# Nanobody mutations against a polymerase beta nucleotidyltransferase domain

The target is a polymerase beta nucleotidyltransferase domain-containing protein from the Terrabacteria group.

Target sequence: MKNIETIALEVINEYPIKRAAFFGSAARGDMTATSDIDMLVEFLPDTRGILFFSLQIDLEEAFNRTVDLITFDALQHEAKEQFKKNVRQDVRIIYEREN

Starting nanobody, numbered sequentially along the chain: QVQLQESGGGLVQPGGSLRLSCAASGRVSSIRQASWFRQAPGKEREFVAVANWRLGYSFYADSVQGRFTVSRDDAKNTVYLQMNSLKPEDTAVYYCAILIVDPDEPGVTYWGQGTQVTVSA

Computed backbone of the complex, before any changes:
């Protein structure tokens, strides 16, 4: 069985991604067999927003699990402080494109 | 299976408002996320908005930020796109995509068939 990081990277490599991370149970390493996979992404500049949706679908297919995807920009602008605290508590970067 | 029925489109004057509906029927358990897209004639389909109710966030294209709002009514298994201060450049066919999640199963995304919005004087 491939680990979730390898699975994610295989999909991400097909997209204009600047960086990606897990959060939640995926980041902590305490996922169950039915856990959703929580991910943060940042696209390269001028990326069409429909690619966010396409990426989510491809990740869900690859994991065979529900993927909750949010951008780093959306997280930064979120007004709900408890949500931001929860996400930031367990973040593990898995991909970052070199400048 | 789940089927989506979009409605609420039509012809409206600049500055007007419309509320699009995307009603899910069939075996609907939990609507996790709703996304809206639009496609004008001769252009590529573009992202409009997304709301994710598990994570509690919404995100909008710059061109609609502050004018459009995504919401849902769980009792009716319906998501909405409220469109205010409409402009001629909002003219397009609008599509909804709804992620529905059952307990202990992978979520499934369903697409609507599209509804026309025309903004003209």
């Amino acid at each position: 069985m491939k680990n979730i990081e390898t699975i994610a990277l295989e999909v991400i490599n097909e997209y204009p991604i600047k960086r990606a991370a897990f959060f939640g149970s995926a980041a902590r390493g305490d996922m169950t067999a039915t856990s959703d996979i929580d991910m943060l992404v940042e696209f390269l500049p001028d990326t069409r927003g429909i690619l966010f949706f396409s990426l989510q679908i491809d990740l869900e297919e690859a994991f065979n699990r529900t993927v909750d995807l949010i951008t780093f920009d959306a997280l930064q602008h979120e007004a709900k402080e408890q949500f931001k605290k929860n996400v930031r508590q367990d973040v593990r970067i898995i991909y970052e494109r070199e400048n | 299976q789940v089927q989506l029925q979009e409605s609420g489109g039509g012809l409206v004057q600049p500055g007007g408002s419309l509320r699009l509906s995307c009603a899910a029927s069939g075996r609907v358990s939990s609507i996790r996320q709703a996304s809206w897209f639009r496609q004008a004639p001769g252009k590529e389909r573009e992202f409009v908005a997304v709301a994710n109710w598990r994570l509690g966030y919404s995100f909008y294209a710059d061109s609609v930020q502050g004018r459009f709002t995504v919401s849902r009514d769980d009792a009716k298994n319906t998501v909405y796109l409220q469109m205010n201060s409409l402009k001629p450049e909002d003219t397009a066919v609008y599509y909804c995509a709804i992620l529905i999640v059952d307990p202990d199963e992978p979520g499934v995304t369903y697409w609507g068939q599209g509804t026309q919005v025309t903004v003209s004087a």

All structures and effects on binding are computed, and none has been tested experimentally.

## CDR2, CDR3 and the target's acidic patch

The first candidate combines R54M in CDR2 with D104Y in CDR3, and its predicted binding is far weaker than that of the starting design. R54 originally forms salt bridges with target D36, D38 and D68, while D104 rests against target T34. The mutant has no reliable modeled pose. Neutral methionine cannot pair with the aspartates, a plausible cause, although D104Y may contribute.

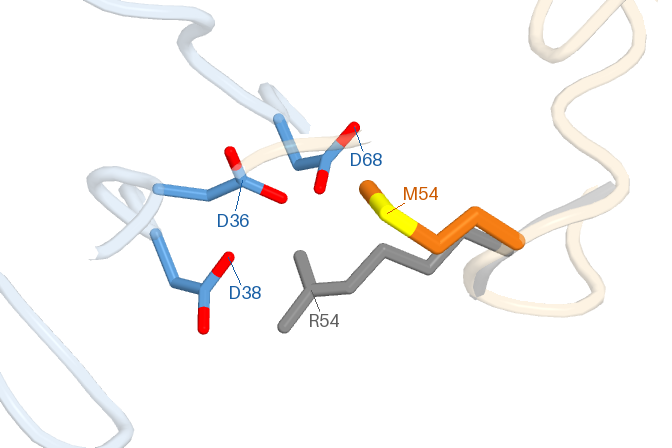
R54M laid onto the earlier pose beside target D36, D38 and D68, with the old side chain gray, the new one orange and target residues blue. Each close-up shows one of several predicted models, with close polar atoms joined by dashes; the text goes by what most predictions agree on, which may be fewer bonds.

D102S and T109W, both in CDR3, together come out far ahead in the prediction. Position 102 has no stable target contact before or after. T109 packs against target F53, whereas W109 also reaches I57 and hydrogen-bonds to E60. Elsewhere, binder F59 gains contact with target F52. The indole ring probably suits this helix because it offers both a broad nonpolar face and an NH donor, though its effect is not isolated. This candidate becomes the current lead.

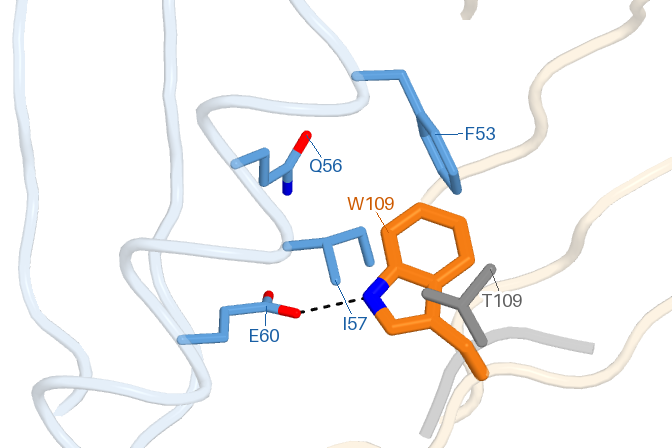
T109W with target F53, Q56, I57 and E60.

With L55E in CDR2, the nanobody is much less likely to bind, by the model. L55 lies against target F23, D68, I70 and F83, and the glutamate variant finds no dependable placement. A negative charge is probably costly among nonpolar side chains and next to an aspartate. The lead keeps L55.

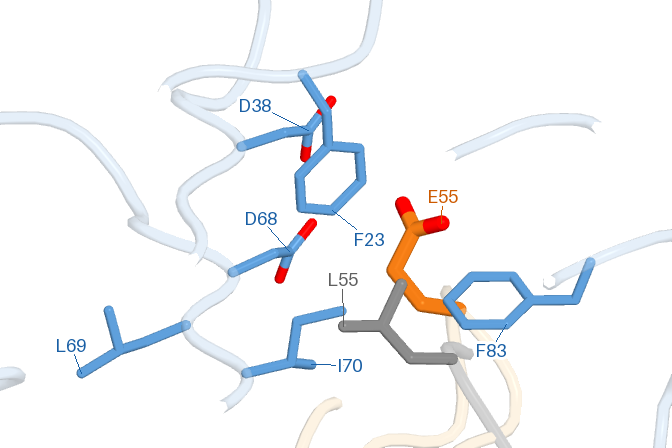
L55E with target F23, D38, D68, I70 and F83.

F59L in CDR2, paired with G107A in CDR3, ranks far below the current lead. F59 contacts target F52 and A74, but leucine retains only A74. The backbone hydrogen bond from G107 to target T66 dwindles to a glancing contact, while binder S35 newly meets target F53. Even a methyl group may disturb the backbone at 107, but the two mutations cannot be judged separately.

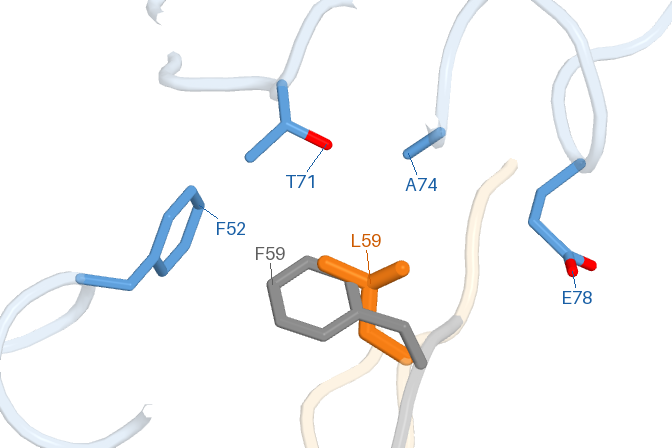
F59L with target F52, A74 and E78.

The calculation strongly disfavors the CDR3 pair S102G and W109T. Position 102 still makes no lasting contact. Threonine at 109 keeps target F53 but gives up both the I57 packing and the E60 hydrogen bond. This supports a role for tryptophan's reach, with the caveat that 102 changes again. S102 and W109 stay in the lead.

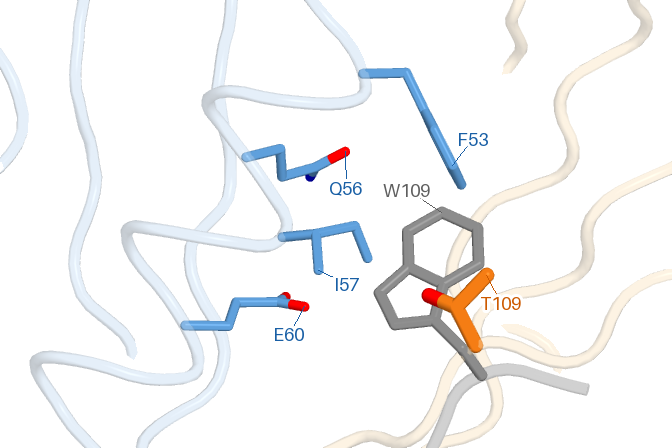
W109T with target F53, Q56, I57 and E60.

## The CDR2 flank and CDR1

Predicted binding is much weaker when L55W and Y57K are introduced together in CDR2. In the lead, L55 occupies the patch around target F23 and F83, while Y57 packs on target L69 and I70 and hydrogen-bonds to the L69 backbone. The mutant docks differently, with W55 hydrogen-bonding to target D58, both new residues resting on target E61, and K57 forming a salt bridge to it. These contacts apparently fail to replace the original fit.

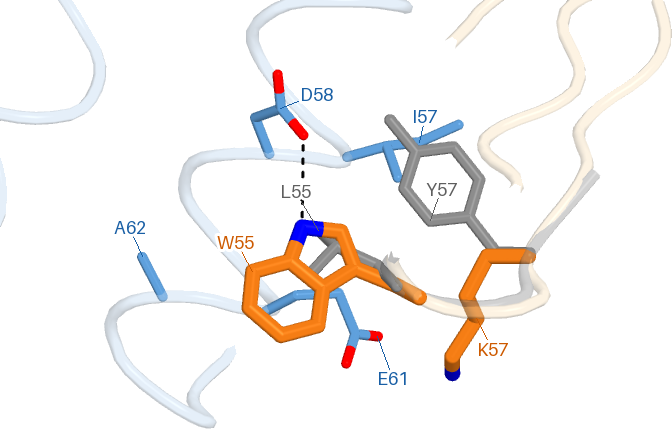
L55W and Y57K near target D58 and E61, with the old binder laid onto the new pose.

A candidate carrying R32Y in CDR1 and S58T in CDR2 falls far behind in the prediction. R32 forms salt bridges with target D36 and D68, whereas S58 only grazes target E78. The model cannot place the mutant with confidence. Losing the positive charge seems the likelier cause, although neither mutation is tested alone.

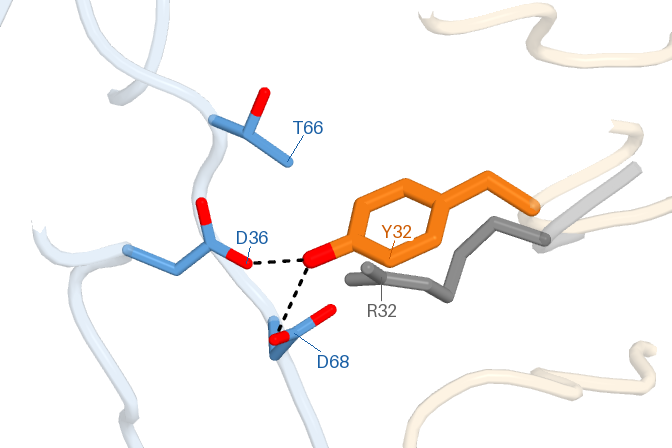
R32Y with target D36, T66 and D68.

S58N alone ranks lower than the current lead. Serine and asparagine both make only marginal contact with target E78, so the contacts do not explain the drop. S58 is retained.

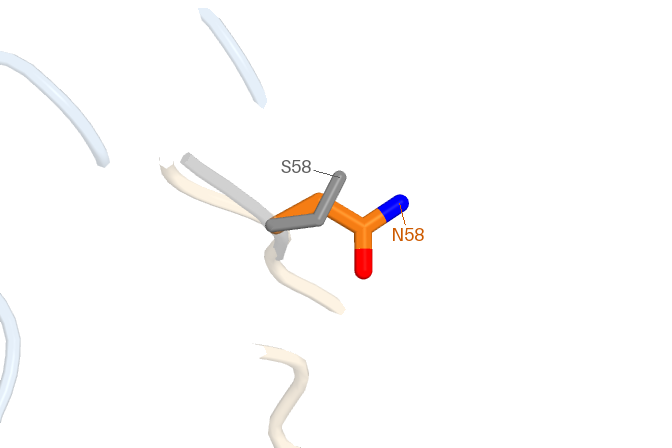
S58N, with no target residue close enough to be drawn.

F59T gives stronger predicted binding. The phenylalanine packs against target F52 and A74, while the smaller, polar threonine just brushes A74 and E78. No new bond accounts for the gain, but an aromatic ring appears unnecessary here. Losing F52 contact is therefore unlikely to explain by itself the earlier F59L and G107A result. This candidate, carrying S102, W109 and T59, becomes the current lead.

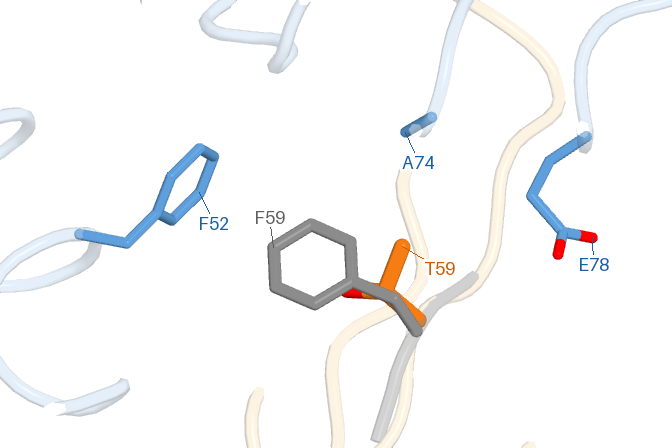
F59T with target F52, A74 and E78.

## The target's aspartates and neighboring nonpolar patch

R54H in CDR2 with D104S in CDR3 is far less likely to bind, by the model. In the current lead, R54 forms salt bridges with target D38 and D68, and D104 hydrogen-bonds to target T34. No convincing pose emerges for the mutant. Histidine is shorter than arginine and mostly uncharged at neutral pH, so it probably pairs poorly with the aspartates, though D104S may share responsibility.

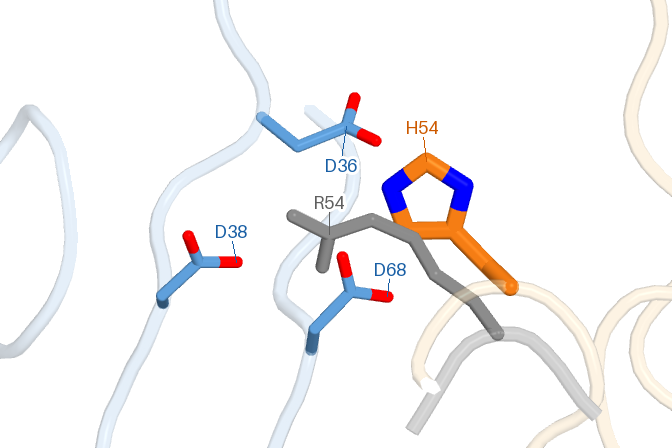
R54H with target D36, D38 and D68.

The adjacent CDR1 mutations R32F and Q33Y are heavily disfavored by the calculation. They replace the R32 salt bridges to target D36 and D68 and the Q33 hydrogen bond to target Q56, and the resulting pose is uncertain. As with R32Y, an aromatic ring takes the place of a positive charge, which again suggests that the charge matters without isolating it.

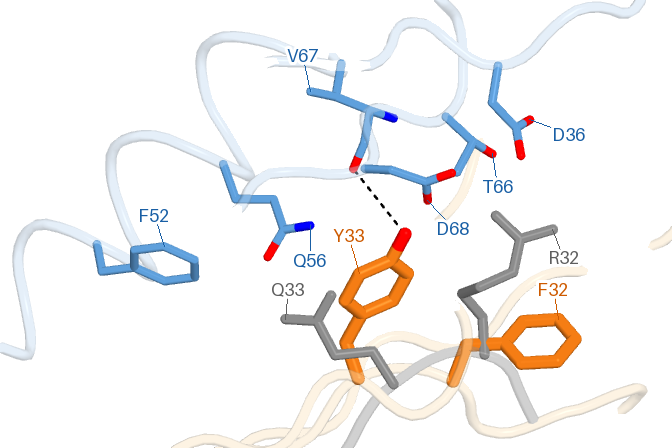
R32F and Q33Y with target D36, Q56 and D68.

L55W on its own ranks far lower than the lead. Tryptophan keeps leucine's contacts with target F23, D68, I70 and F83 and adds D38. Binder R54 regains a salt bridge to target D36, but binder Y57 loses its packing on target L69. The larger ring may crowd the site and shift its neighbors, so added contacts need not mean a better fit.

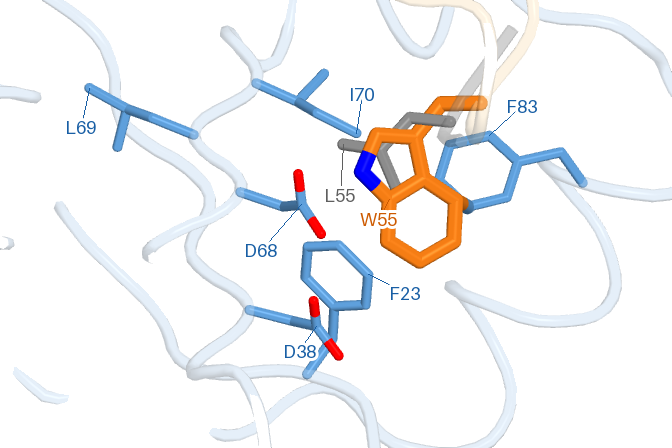
L55W with target F23, D38, D68, L69, I70 and F83.

## The CDR3 backbone and the polar contacts of CDR2

Combining D104H and G107Q in CDR3 weakens predicted binding sharply. H104 has no persistent contact to replace the hydrogen bond from D104 to target T34. Q107 packs on target T66 and hydrogen-bonds to the backbone of target R65, but glycine's backbone bond to T66 is gone. Either loss could matter.

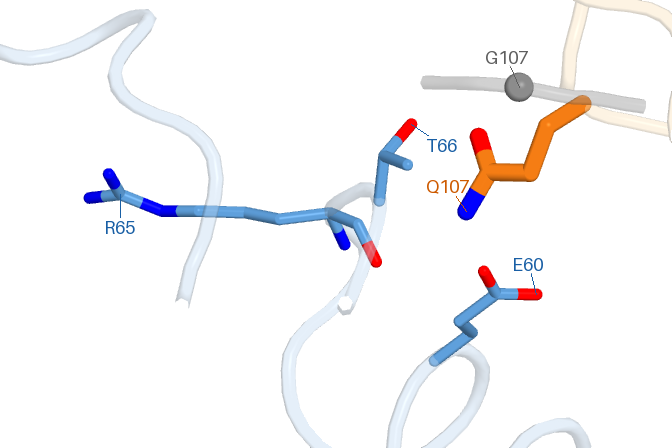
G107Q with target E60, R65 and T66.

The single mutation R54S comes out far behind in the prediction. Short, neutral serine cannot reproduce the salt bridges to target D38 and D68, and the complex has no well-defined pose. With nothing else changed, this candidate shows that the prediction depends on position 54 itself.

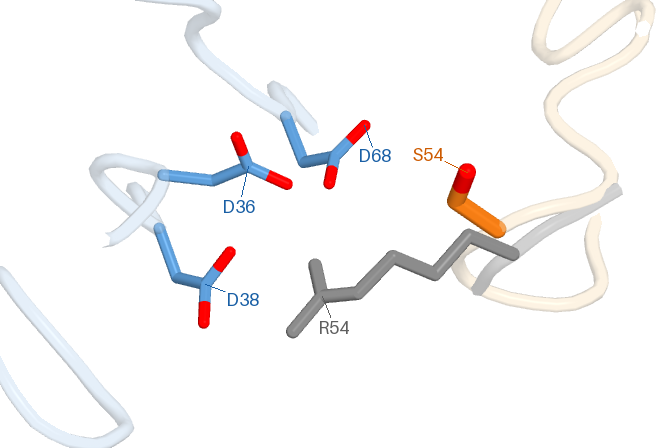
R54S laid onto the earlier pose beside target D36, D38 and D68.

N52L in CDR2 together with G107H in CDR3 makes binding much less likely, by the model. In the lead, N52 hydrogen-bonds to target D68 and the G107 backbone to target T66, while the mutant cannot be docked reliably. Leucine's side chain has no hydrogen-bond donor, and histidine adds bulk at a close backbone approach, so either could be responsible.

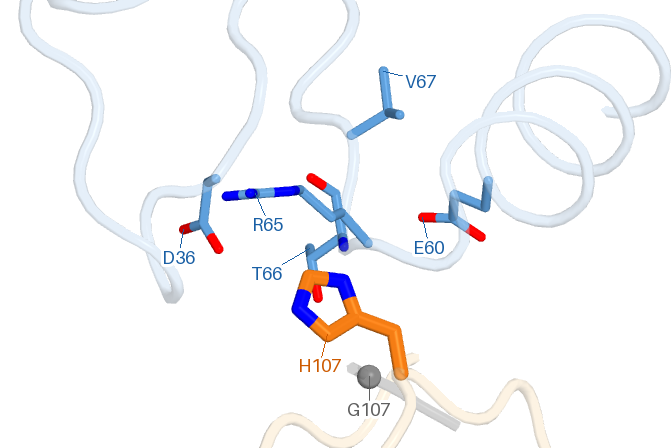
G107H laid onto the earlier pose beside target D36, E60, R65 and T66.

R54I ranks far below the current lead. The salt bridges to target D38 and D68 depend on a charge that isoleucine lacks, and the pose is again unresolved. Since polar serine and nonpolar isoleucine both fare poorly, arginine's charge and reach are probably what the site needs.

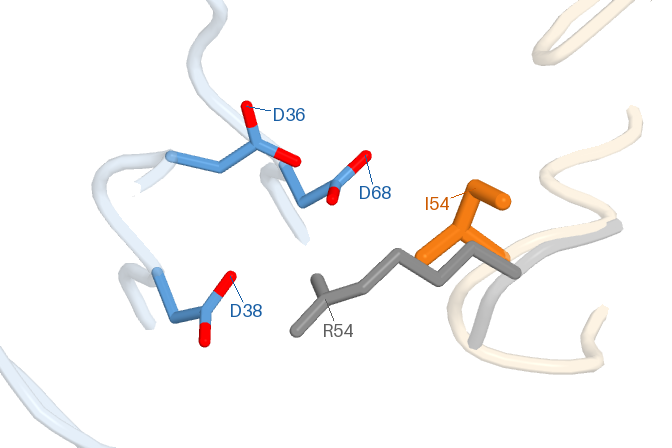
R54I laid onto the earlier pose beside target D36, D38 and D68.

## The complete interface

The best design overall carries F59T, D102S and T109W. It ranks far above the starting nanobody, and its interface is predicted with confidence.

Final sequence: QVQLQESGGGLVQPGGSLRLSCAASGRVSSIRQASWFRQAPGKEREFVAVANWRLGYSTYADSVQGRFTVSRDDAKNTVYLQMNSLKPEDTAVYYCAILIVSPDEPGVWYWGQGTQVTVSA

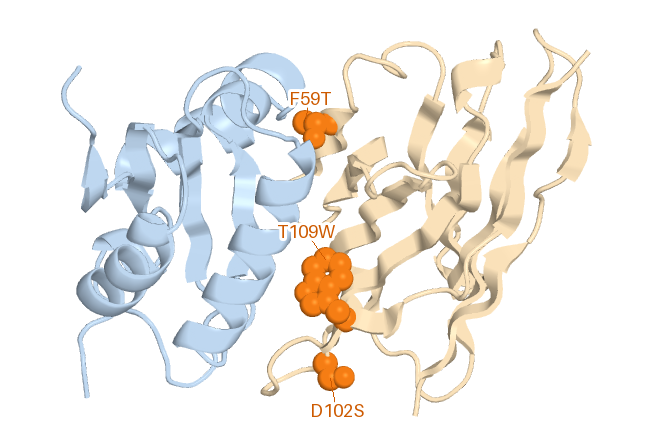
The final complex, with the target pale blue, the binder pale orange and the side chains that differ from the start as orange spheres.

The predictions favor positive charge and hydrogen-bond donors facing target D36, D38 and D68. The evidence is clearest for binder R54, while R32 and N52 are supported only by paired mutations. Next to them, the patch formed by target F23, I70 and F83 favors a medium-sized nonpolar residue, L55, with binder Y57 alongside on target L69 and I70.

On the target helix bearing F53, I57 and E60, the favored design presents W109, a large aromatic residue that can also donate a hydrogen bond. Binder F37, R45, F47, A97 and W111 cover target I50 and F53 between them, and binder E44 pairs with target R48, although none of these positions was varied. The favored design also keeps the hydrogen bonds from binder Q33, D104 and G107 to target Q56, T34 and T66, respectively. At the binder's periphery, threonine is preferred to phenylalanine at 59, and serine to asparagine at 58.

The calculations argue against removing the charge at binder position 54 or placing an acid or a bulky ring at 55. More tentatively, they disfavor aromatic residues at 32, shrinking W109 and adding a side chain at 107.